Side-chain swaps in a minibinder against a cyclic nucleotide-binding protein

The target was a cyclic nucleotide-binding domain-containing protein from Hyphomicrobiales.

Target sequence: MTLNDDIAALSAARLFEDLSTEQLRLLAFGAERLRFAAGRTLFRQDERADCGFIVDVGAIALIRHTDRGEQRVMTAGPGMVLGQLALITETNWMTSARTETDSEVLRISRSLFRRMLAEYPQTAMAIHAQLAGDLKRLLKDIERVERGFRDAPGL

Starting binder: MKKAKEILKEAKELAKEILEKFKEDEDEWDENSSPEESLEEFAKNLQKALYLLQEKLIEAIAAAEEEEE

Backbone model:
Amino acid sequence: MTLNDDIAALSAARLFEDLSTEQLRLLAFGAERLRFAAGRTLFRQDERADCGFIVDVGAIALIRHTDRGEQRVMTAGPGMVLGQLALITETNWMTSARTETDSEVLRISRSLFRRMLAEYPQTAMAIHAQLAGDLKRLLKDIERVERGFRDAPGL
Amino acid sequence: MKKAKEILKEAKELAKEILEKFKEDEDEWDENSSPEESLEEFAKNLQKALYLLQEKLIEAIAAAEEEEE
């Protein structure tokens, strides 16, 4: 895999869509490409998160452990970022992650990402706006499910 | 035991509270913080809030499945 392949993988992620070529190259150069066979655990819920993962190849199940057992929240595929907020601030994983297929990811440390943000403060402003917009979309989706629940019994 | 609709309403209200708080913080952070410091504070609070919201949404789905019985 080349640096250009890593840049392409990063550029596919929504979080990085407003980054310049220079910023993408910075992240790609400092990133670590990791390969996992199917059935491997990348991280466990509630453990300390100090990085994010960008999925390039494969499918990774995100699992929340509750009183009722394991709940599959979603399956992450190419272009998705795992631990988006962990790139920005010290926190813990909200879910566990387990590969469902042979997978390849790029790991970006929080220290690398924060160094990029300090050098490019306009990017920090753009990401702030993006996160706020994502939260607004989440509210809209919750409202849609609420309406669909009433309007489509059994769905 | 709560019904799925009640739990979903609680999740909706939690999401609204989160959004209102972030609008208030957005107005304040322009005065006294660098953009990266403001983003860090925003992300810290967002992560805590999303952790709770995710649990509430999972709870609502589980309740909905029980109601189908």
């Amino acid at each position: 895999m080349t640096l250009n392949d890593d840049i392409a993988a990063l550029s596919a992620a929504r979080l990085f869509e407003d980054l310049s070529t220079e910023q993408l190259r910075l992240l790609a150069f400092g990133a670590e490409r990791l390969r996992f066979a199917a059935g491997r655990t990348l991280f466990r819920q509630d453990e300390r998160a100090d990085c994010g993962f960008i999925v390039d190849v494969g499918a990774i199940a995100l699992i929340r452990h509750t009183d009722r057992g394991e709940q599959r929240v979603m399956t992450a595929g190419p272009g998705m970022v795992l631990g988006q907020l962990a790139l920005i601030t010290e926190t813990n994983w909200m879910t566990s992650a387990r590969t469902e297929t042979d997978s390849e990811v790029l790991r970006i440390s929080r220290s690398l990402f924060r160094r990029m943000l300090a050098e490019y403060p306009q990017t920090a402003m753009a990401i702030h706006a993006q996160l706020a917009g994502d939260l607004k979309r989440l509210l809209k989706d919750i409202e849609r499910v609420e309406r669909g629940f009433r309007d489509a019994p059994g769905l | 035991m709560k019904k799925a609709k009640e739990i979903l309403k609680e999740a909706k209200e939690l999401a609204k509270e989160i959004l209102e708080k972030f609008k208030e913080d957005e107005d304040e952070w322009d005065e006294n913080s660098s953009p990266e410091e403001s983003l860090e504070e925003f992300a810290k609070n967002l992560q805590k809030a999303l952790y709770l919201l995710q649990e509430k949404l999972i709870e609502a789905i589980a309740a909905a499945e029980e109601e189908e019985e």

All structures and binding effects here are model predictions, and experiments might show otherwise.

The first candidate, K16R+I18V+L46N, changed binder residues touching target Leu139 (Lys16), Leu135 (Ile18), and Leu85 and Leu135 (Leu46). It showed reduced predicted binding relative to the parent, meaning the best design so far. Arg16 formed a salt bridge with target Glu143 and Val18 still touched Leu135, but Asn46 made no lasting contact. A polar amide probably suited the target's leucines poorly.

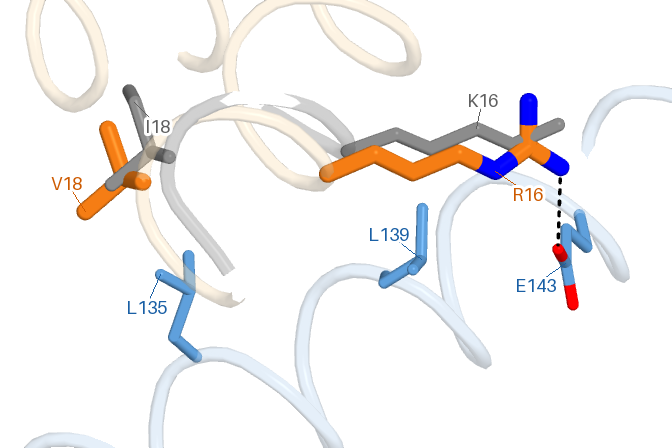
K16R and I18V with target Leu135, Leu139 and Glu143; in close-ups, old side chains are gray, new ones orange and target residues blue. Each close-up shows one of several predicted models, with close polar atoms joined by dashes; the description keeps to bonds found in a majority of the models.

L39N+E55F replaced Leu39, which nestled among target Ile88, Ala124, Ile127 and His128, and Glu55, which paired with target Arg64. According to the structural model, it greatly decreased binding. No reliable pose emerged, though asparagine was plausibly too polar for that largely hydrophobic pocket.

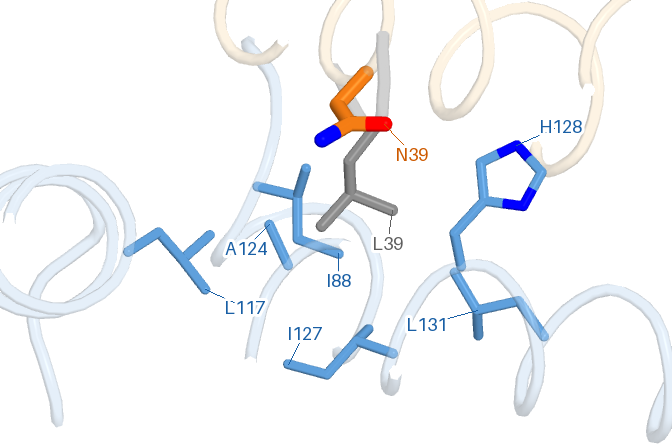
L39N laid onto the parent's pose, with target Ile88, Ala124, Ile127 and His128.

In K5H+Q54R, Lys5 had touched target Arg150, while Gln54 had hydrogen-bonded to target Arg64 and touched Val73 and Met94. Relative to the parent, it was predicted to bind worse. His5 gained a hydrogen bond to target Glu146, but Arg54 put a positive charge near Arg64, so repulsion was a likely cost.

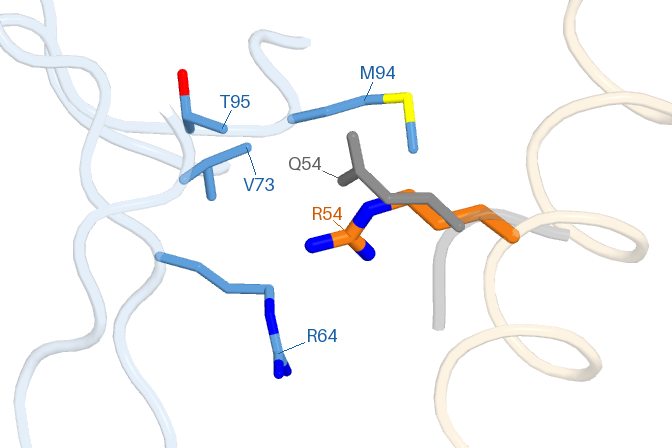
Q54R with target Arg64, Val73 and Met94.

Q47S+Q54Y changed Gln54 and also Gln47, which lay against target Leu85 and Met94 and hydrogen-bonded to Thr91 and the Asn92 backbone. Against the parent, predicted binding was about equivalent, and the parent stayed. Ser47 kept only the Thr91 bond and Tyr54 only the Met94 contact. The contacts did not explain this tolerance.

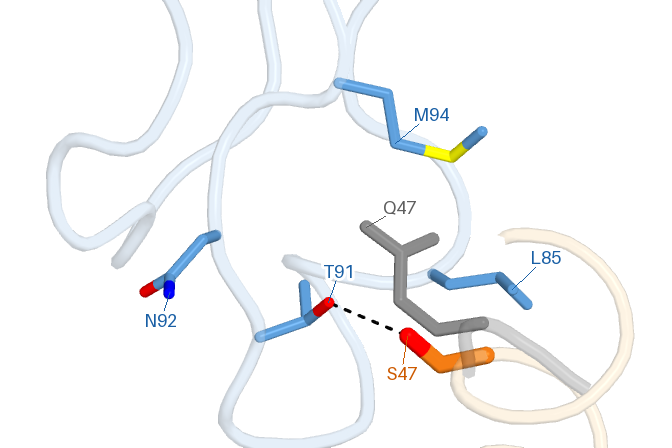
Q47S with target Leu85, Thr91, Asn92 and Met94.

In K12R+E55G+A62I, Lys12 had touched target Ile142 and Glu143 and paired with Glu146, Glu55 had paired with target Arg64, and Ala62 had touched target Arg68. The candidate showed improved predicted binding and became the parent. Arg12 kept the salt bridge despite lying near target Arg150, Gly55 gave up its bridge, and Ile62 reached target Gln71 as well as Arg68. The larger isoleucine may have helped, but no swap was tested alone.

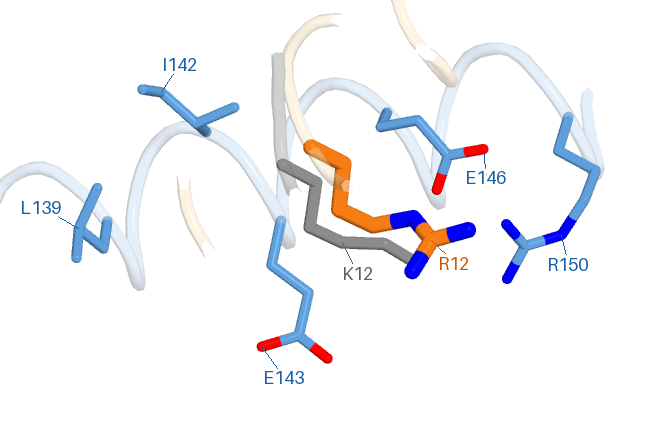
K12R with target Ile142, Glu143, Glu146 and Arg150.

Y51F+I58V altered Tyr51, which lay against target Arg64 and Met94 and hydrogen-bonded to Asp46 and, through a backbone bond, Arg64. Ile58 had touched target Arg64 and Gln71. In the model, binding was essentially unaffected, and neither swap was kept. Phe51 lost only the Asp46 bond, and Val58 added target Thr66, suggesting that the hydroxyl was dispensable and a smaller branched residue sufficed at 58.

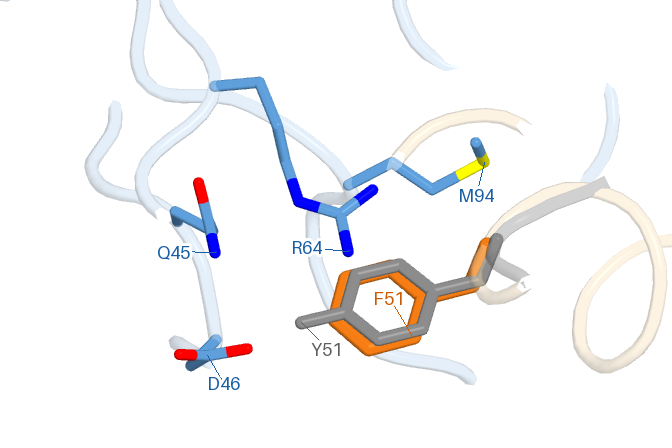
Y51F with target Asp46, Arg64 and Met94.

S38A+F42V replaced Ser38, which grazed target His128, and Phe42, which rested on target His128, Leu131 and Ala132. It was predicted to bind better than the parent and replaced it. Neither new residue made much contact, but binder Phe22 gained a backbone hydrogen bond with His128 and now covered that patch. Removing a bulky neighbor may have let Phe22 settle, although alanine's preference for helices could also have contributed.

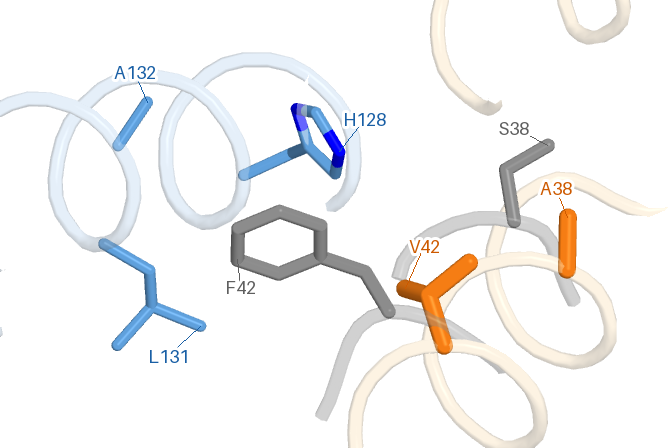
F42V and S38A with target His128, Leu131 and Ala132.

F22Y+I58A changed Phe22, which spanned target His128, Leu131, Ala132 and Leu135, and Ile58, beside target Arg64 and Gln71. Predicted binding was weaker than the parent's. Tyr22 hydrogen-bonded to His128 but lost both leucines, while Ala58 kept its partners with less surface. Either the added hydroxyl or the shorter side chain could have been responsible.

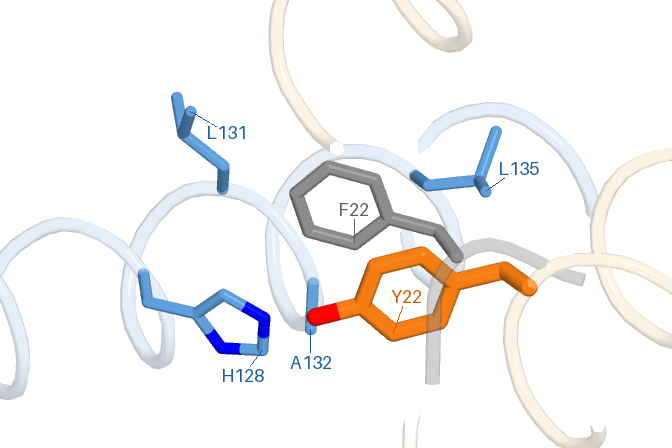
F22Y with target His128, Leu131, Ala132 and Leu135.

F22D+L50I altered the same phenylalanine and Leu50, which touched target Met94. The candidate showed sharply reduced predicted binding. Ile50 retained Met94, whereas Asp22 only brushed target His128 and Ala132. A short, charged side chain probably could not cover this nonpolar surface.

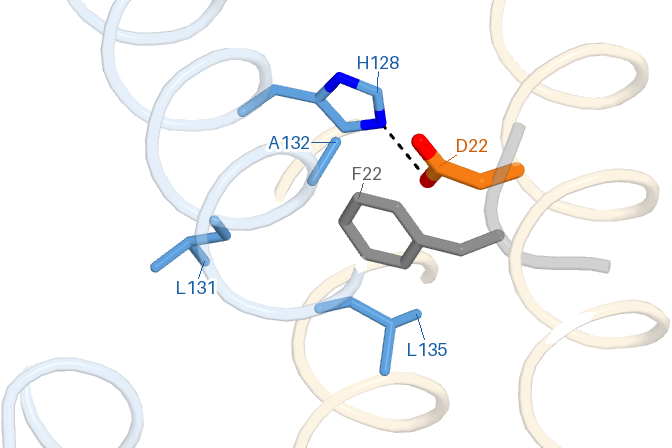
F22D with target His128, Leu131, Ala132 and Leu135.

F22Y+Q47S replaced Phe22, on the target's Leu131 patch, and Gln47, which touched target Leu85, Thr91, Asn92 and Met94. According to the model, it greatly decreased binding. The pose shifted, Tyr22 again missed both leucines, and Ser47 touched only target Thr89. Q47S had been tolerated in an earlier background, which pointed toward the tyrosine or the combination.

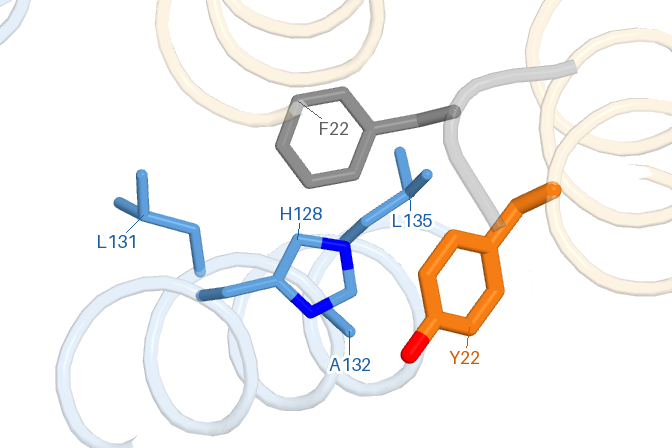
F22Y with target His128, Leu131, Ala132 and Leu135.

In P35I+Y51D, Pro35 had skimmed target Pro121 and Ala124, and Tyr51 had lain against target Arg64 and Met94. Relative to the parent, it was predicted to bind far worse. Ile35 reached target Ala124, Met125 and His128, and Asp51 formed a salt bridge with Arg64, but binder Phe22 lost His128 and Leu131. The new charge pair apparently could not offset losing the ring at 51 or disturbing Phe22.

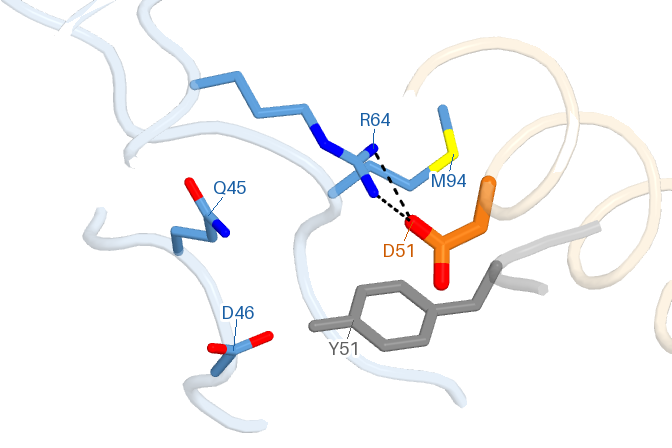
Y51D with target Asp46, Arg64 and Met94.

L39M+E40D+L57Y changed Leu39 in the target's Ile88 pocket, Glu40, which touched target Thr89 and paired with Arg114, and Leu57, which touched target Ile142. Predicted binding was much weaker than the parent's. The model found no dependable pose, so no swap could be singled out, although methionine may have lacked the shape the pocket needed.

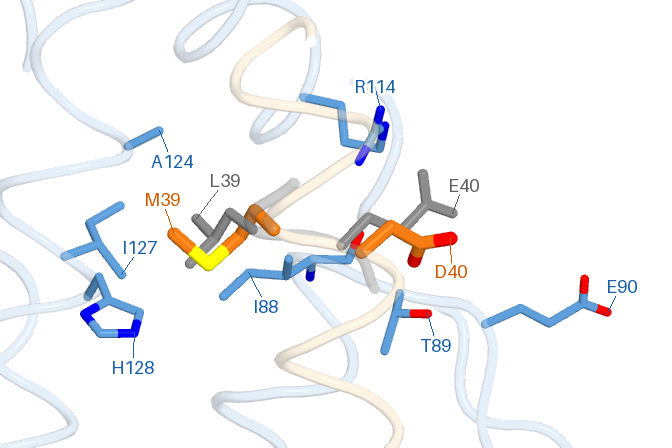
L39M and E40D laid onto the parent's pose, with target Ile88, Thr89, Arg114 and Ile127.

In A4L+F22Y+Y51D, Ala4 had touched target Phe149, Phe22 the target's Leu131 patch, and Tyr51 target Arg64 and Met94. The candidate showed greatly reduced predicted binding. Leu4 stayed on Phe149, but Tyr22 lacked the leucine contacts and Asp51 kept only Met94. Weakened packing at both aromatic positions was the likely cause.

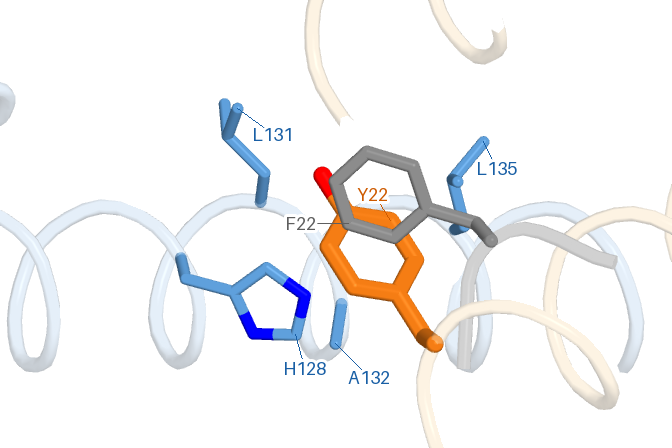
F22Y with target His128, Leu131, Ala132 and Leu135.

R12K+A15W+Q54W replaced Arg12, paired with target Glu146, Ala15, which grazed target Leu139 and Ile142, and Gln54, hydrogen-bonded to target Arg64. In the model, it decreased binding sharply. Lys12 kept the salt bridge, Trp15 pressed against Leu139 and Ile142, and Trp54 touched target Val73 and Met94 without the hydrogen bond. Binder Ile18 and Phe22 lost contacts, suggesting that the added bulk displaced the first helix.

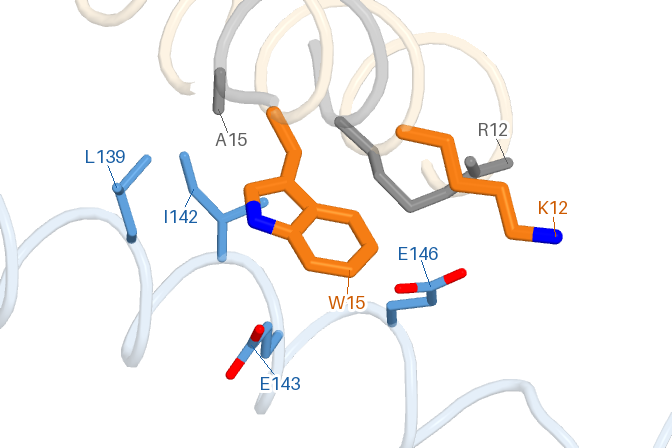
R12K and A15W, with the parent laid onto the new pose, beside target Leu139, Ile142, Glu143 and Glu146.

L39V+K44Q+E67R changed Leu39 in the target's Ile88 pocket, Lys44 on target Thr89, and Glu67, which brushed target Phe149. It was predicted to bind far worse than the parent. Gln44 hydrogen-bonded to Thr89 and Arg67 touched target Leu155, but Val39 no longer reached target Ile127. Valine probably underfilled the pocket.

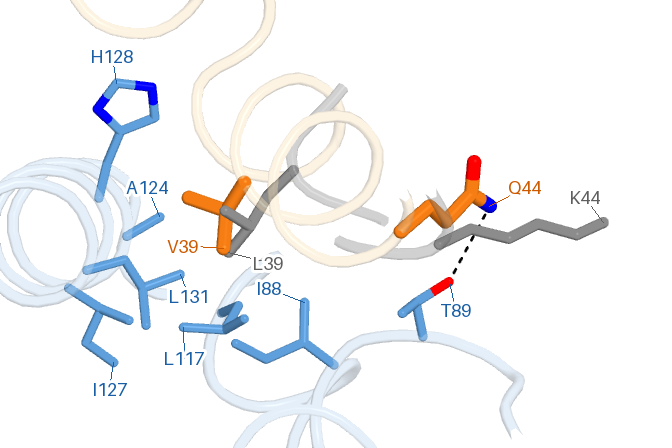
L39V and K44Q with target Ile88, Thr89, Ala124, Ile127 and His128.

In K5R+L19I+E40P, Lys5 had touched target Phe149 and Arg150, Leu19 had touched target Leu135 and Lys136, and Glu40 had paired with target Arg114. Predicted binding was roughly equivalent to the parent's, and the swaps were not kept. Arg5 held the same partners, Ile19 traded Lys136 for Leu139, and Pro40 touched target Ile88 and made a backbone hydrogen bond with Thr89. The Arg114 salt bridge thus seemed replaceable.

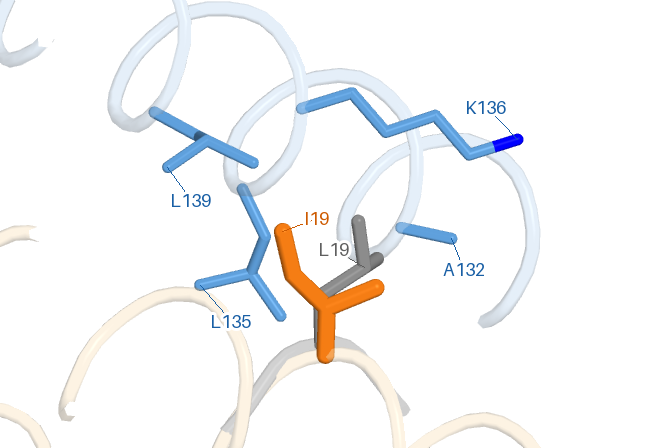
L19I with target Leu135, Lys136 and Leu139.

K9H+L39Y+Y51T altered Lys9, which grazed target Glu146, Leu39 in the target's Ile88 pocket, and Tyr51, against target Arg64 and Met94. The candidate showed much lower predicted binding. Its pose was uncertain, but tyrosine may have overfilled the pocket, and threonine offered no ring at 51.

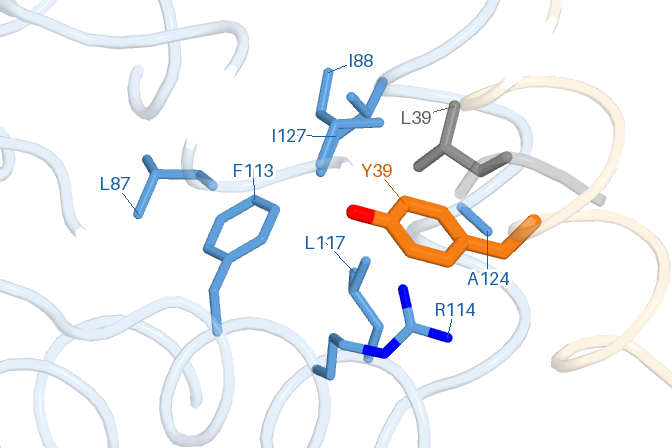
L39Y with target Ile88, Leu117, Ala124 and Ile127.

In K9R+D30S+I58E, Lys9 had grazed target Glu146, Asp30 had sat in the binder's loop without lasting target contact, and Ile58 had touched target Arg64 and Gln71. According to the model, it greatly decreased binding. Arg9 and Ser30 remained peripheral, while Glu58 traded its packing for a salt bridge with Arg64. Nonpolar contact seemed more valuable there, though a change in the loop could not be excluded.

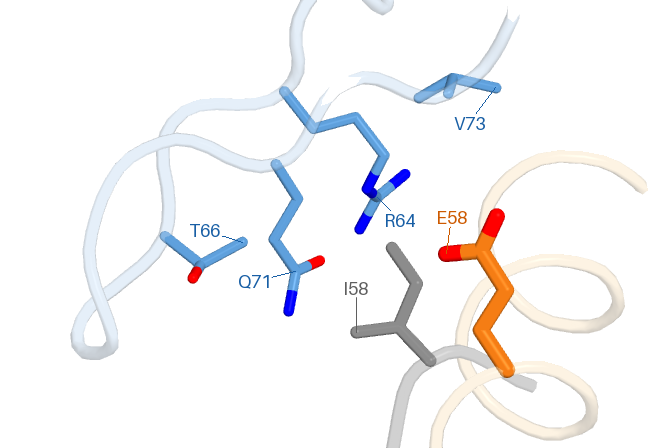
I58E with target Arg64, Thr66, Gln71 and Val73.

The best design overall carried K12R+S38A+F42V+E55G+A62I. It was predicted to bind better than the start, with a confidently modelled interface.

Final binder: MKKAKEILKEARELAKEILEKFKEDEDEWDENSSPEEALEEVAKNLQKALYLLQGKLIEAIIAAEEEEE

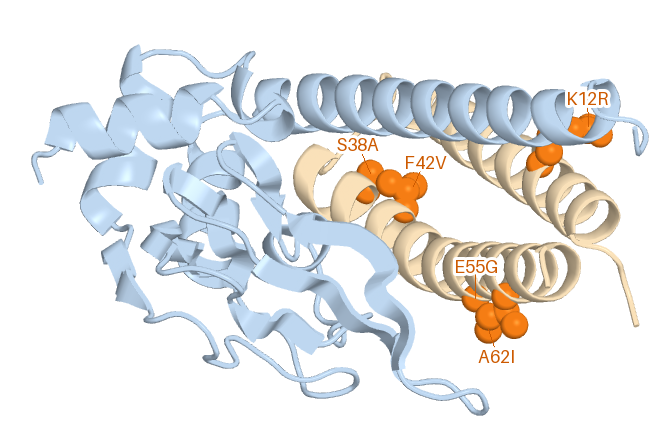
The final complex, with the target pale blue, the binder pale orange and side chains that differ from the start as orange spheres.

The predictions favored close nonpolar fit, though every inference rested on combined swaps. Binder position 39 called for leucine among target Ile88, Ala124, Ile127 and His128, and position 22 for phenylalanine across target His128, Leu131, Ala132 and Leu135. Every candidate changing either had weaker predicted binding. Leucine at 46 suited target Leu85 and Leu135. Near target Arg64, the model favored an aromatic ring at 51, a neutral residue such as glutamine at 54, and isoleucine or valine at 58. The improved candidates brought in arginine at 12, small residues at 38, 42 and 55, and isoleucine at 62.

The predictions argued against polar groups on the target's leucine surfaces, positive charge beside target Arg64, and tryptophans at binder positions 15 and 54 together. They also disfavored trading packing for salt bridges, since candidates with acids at binder position 51 or 58 fared far worse even when those paired with target Arg64.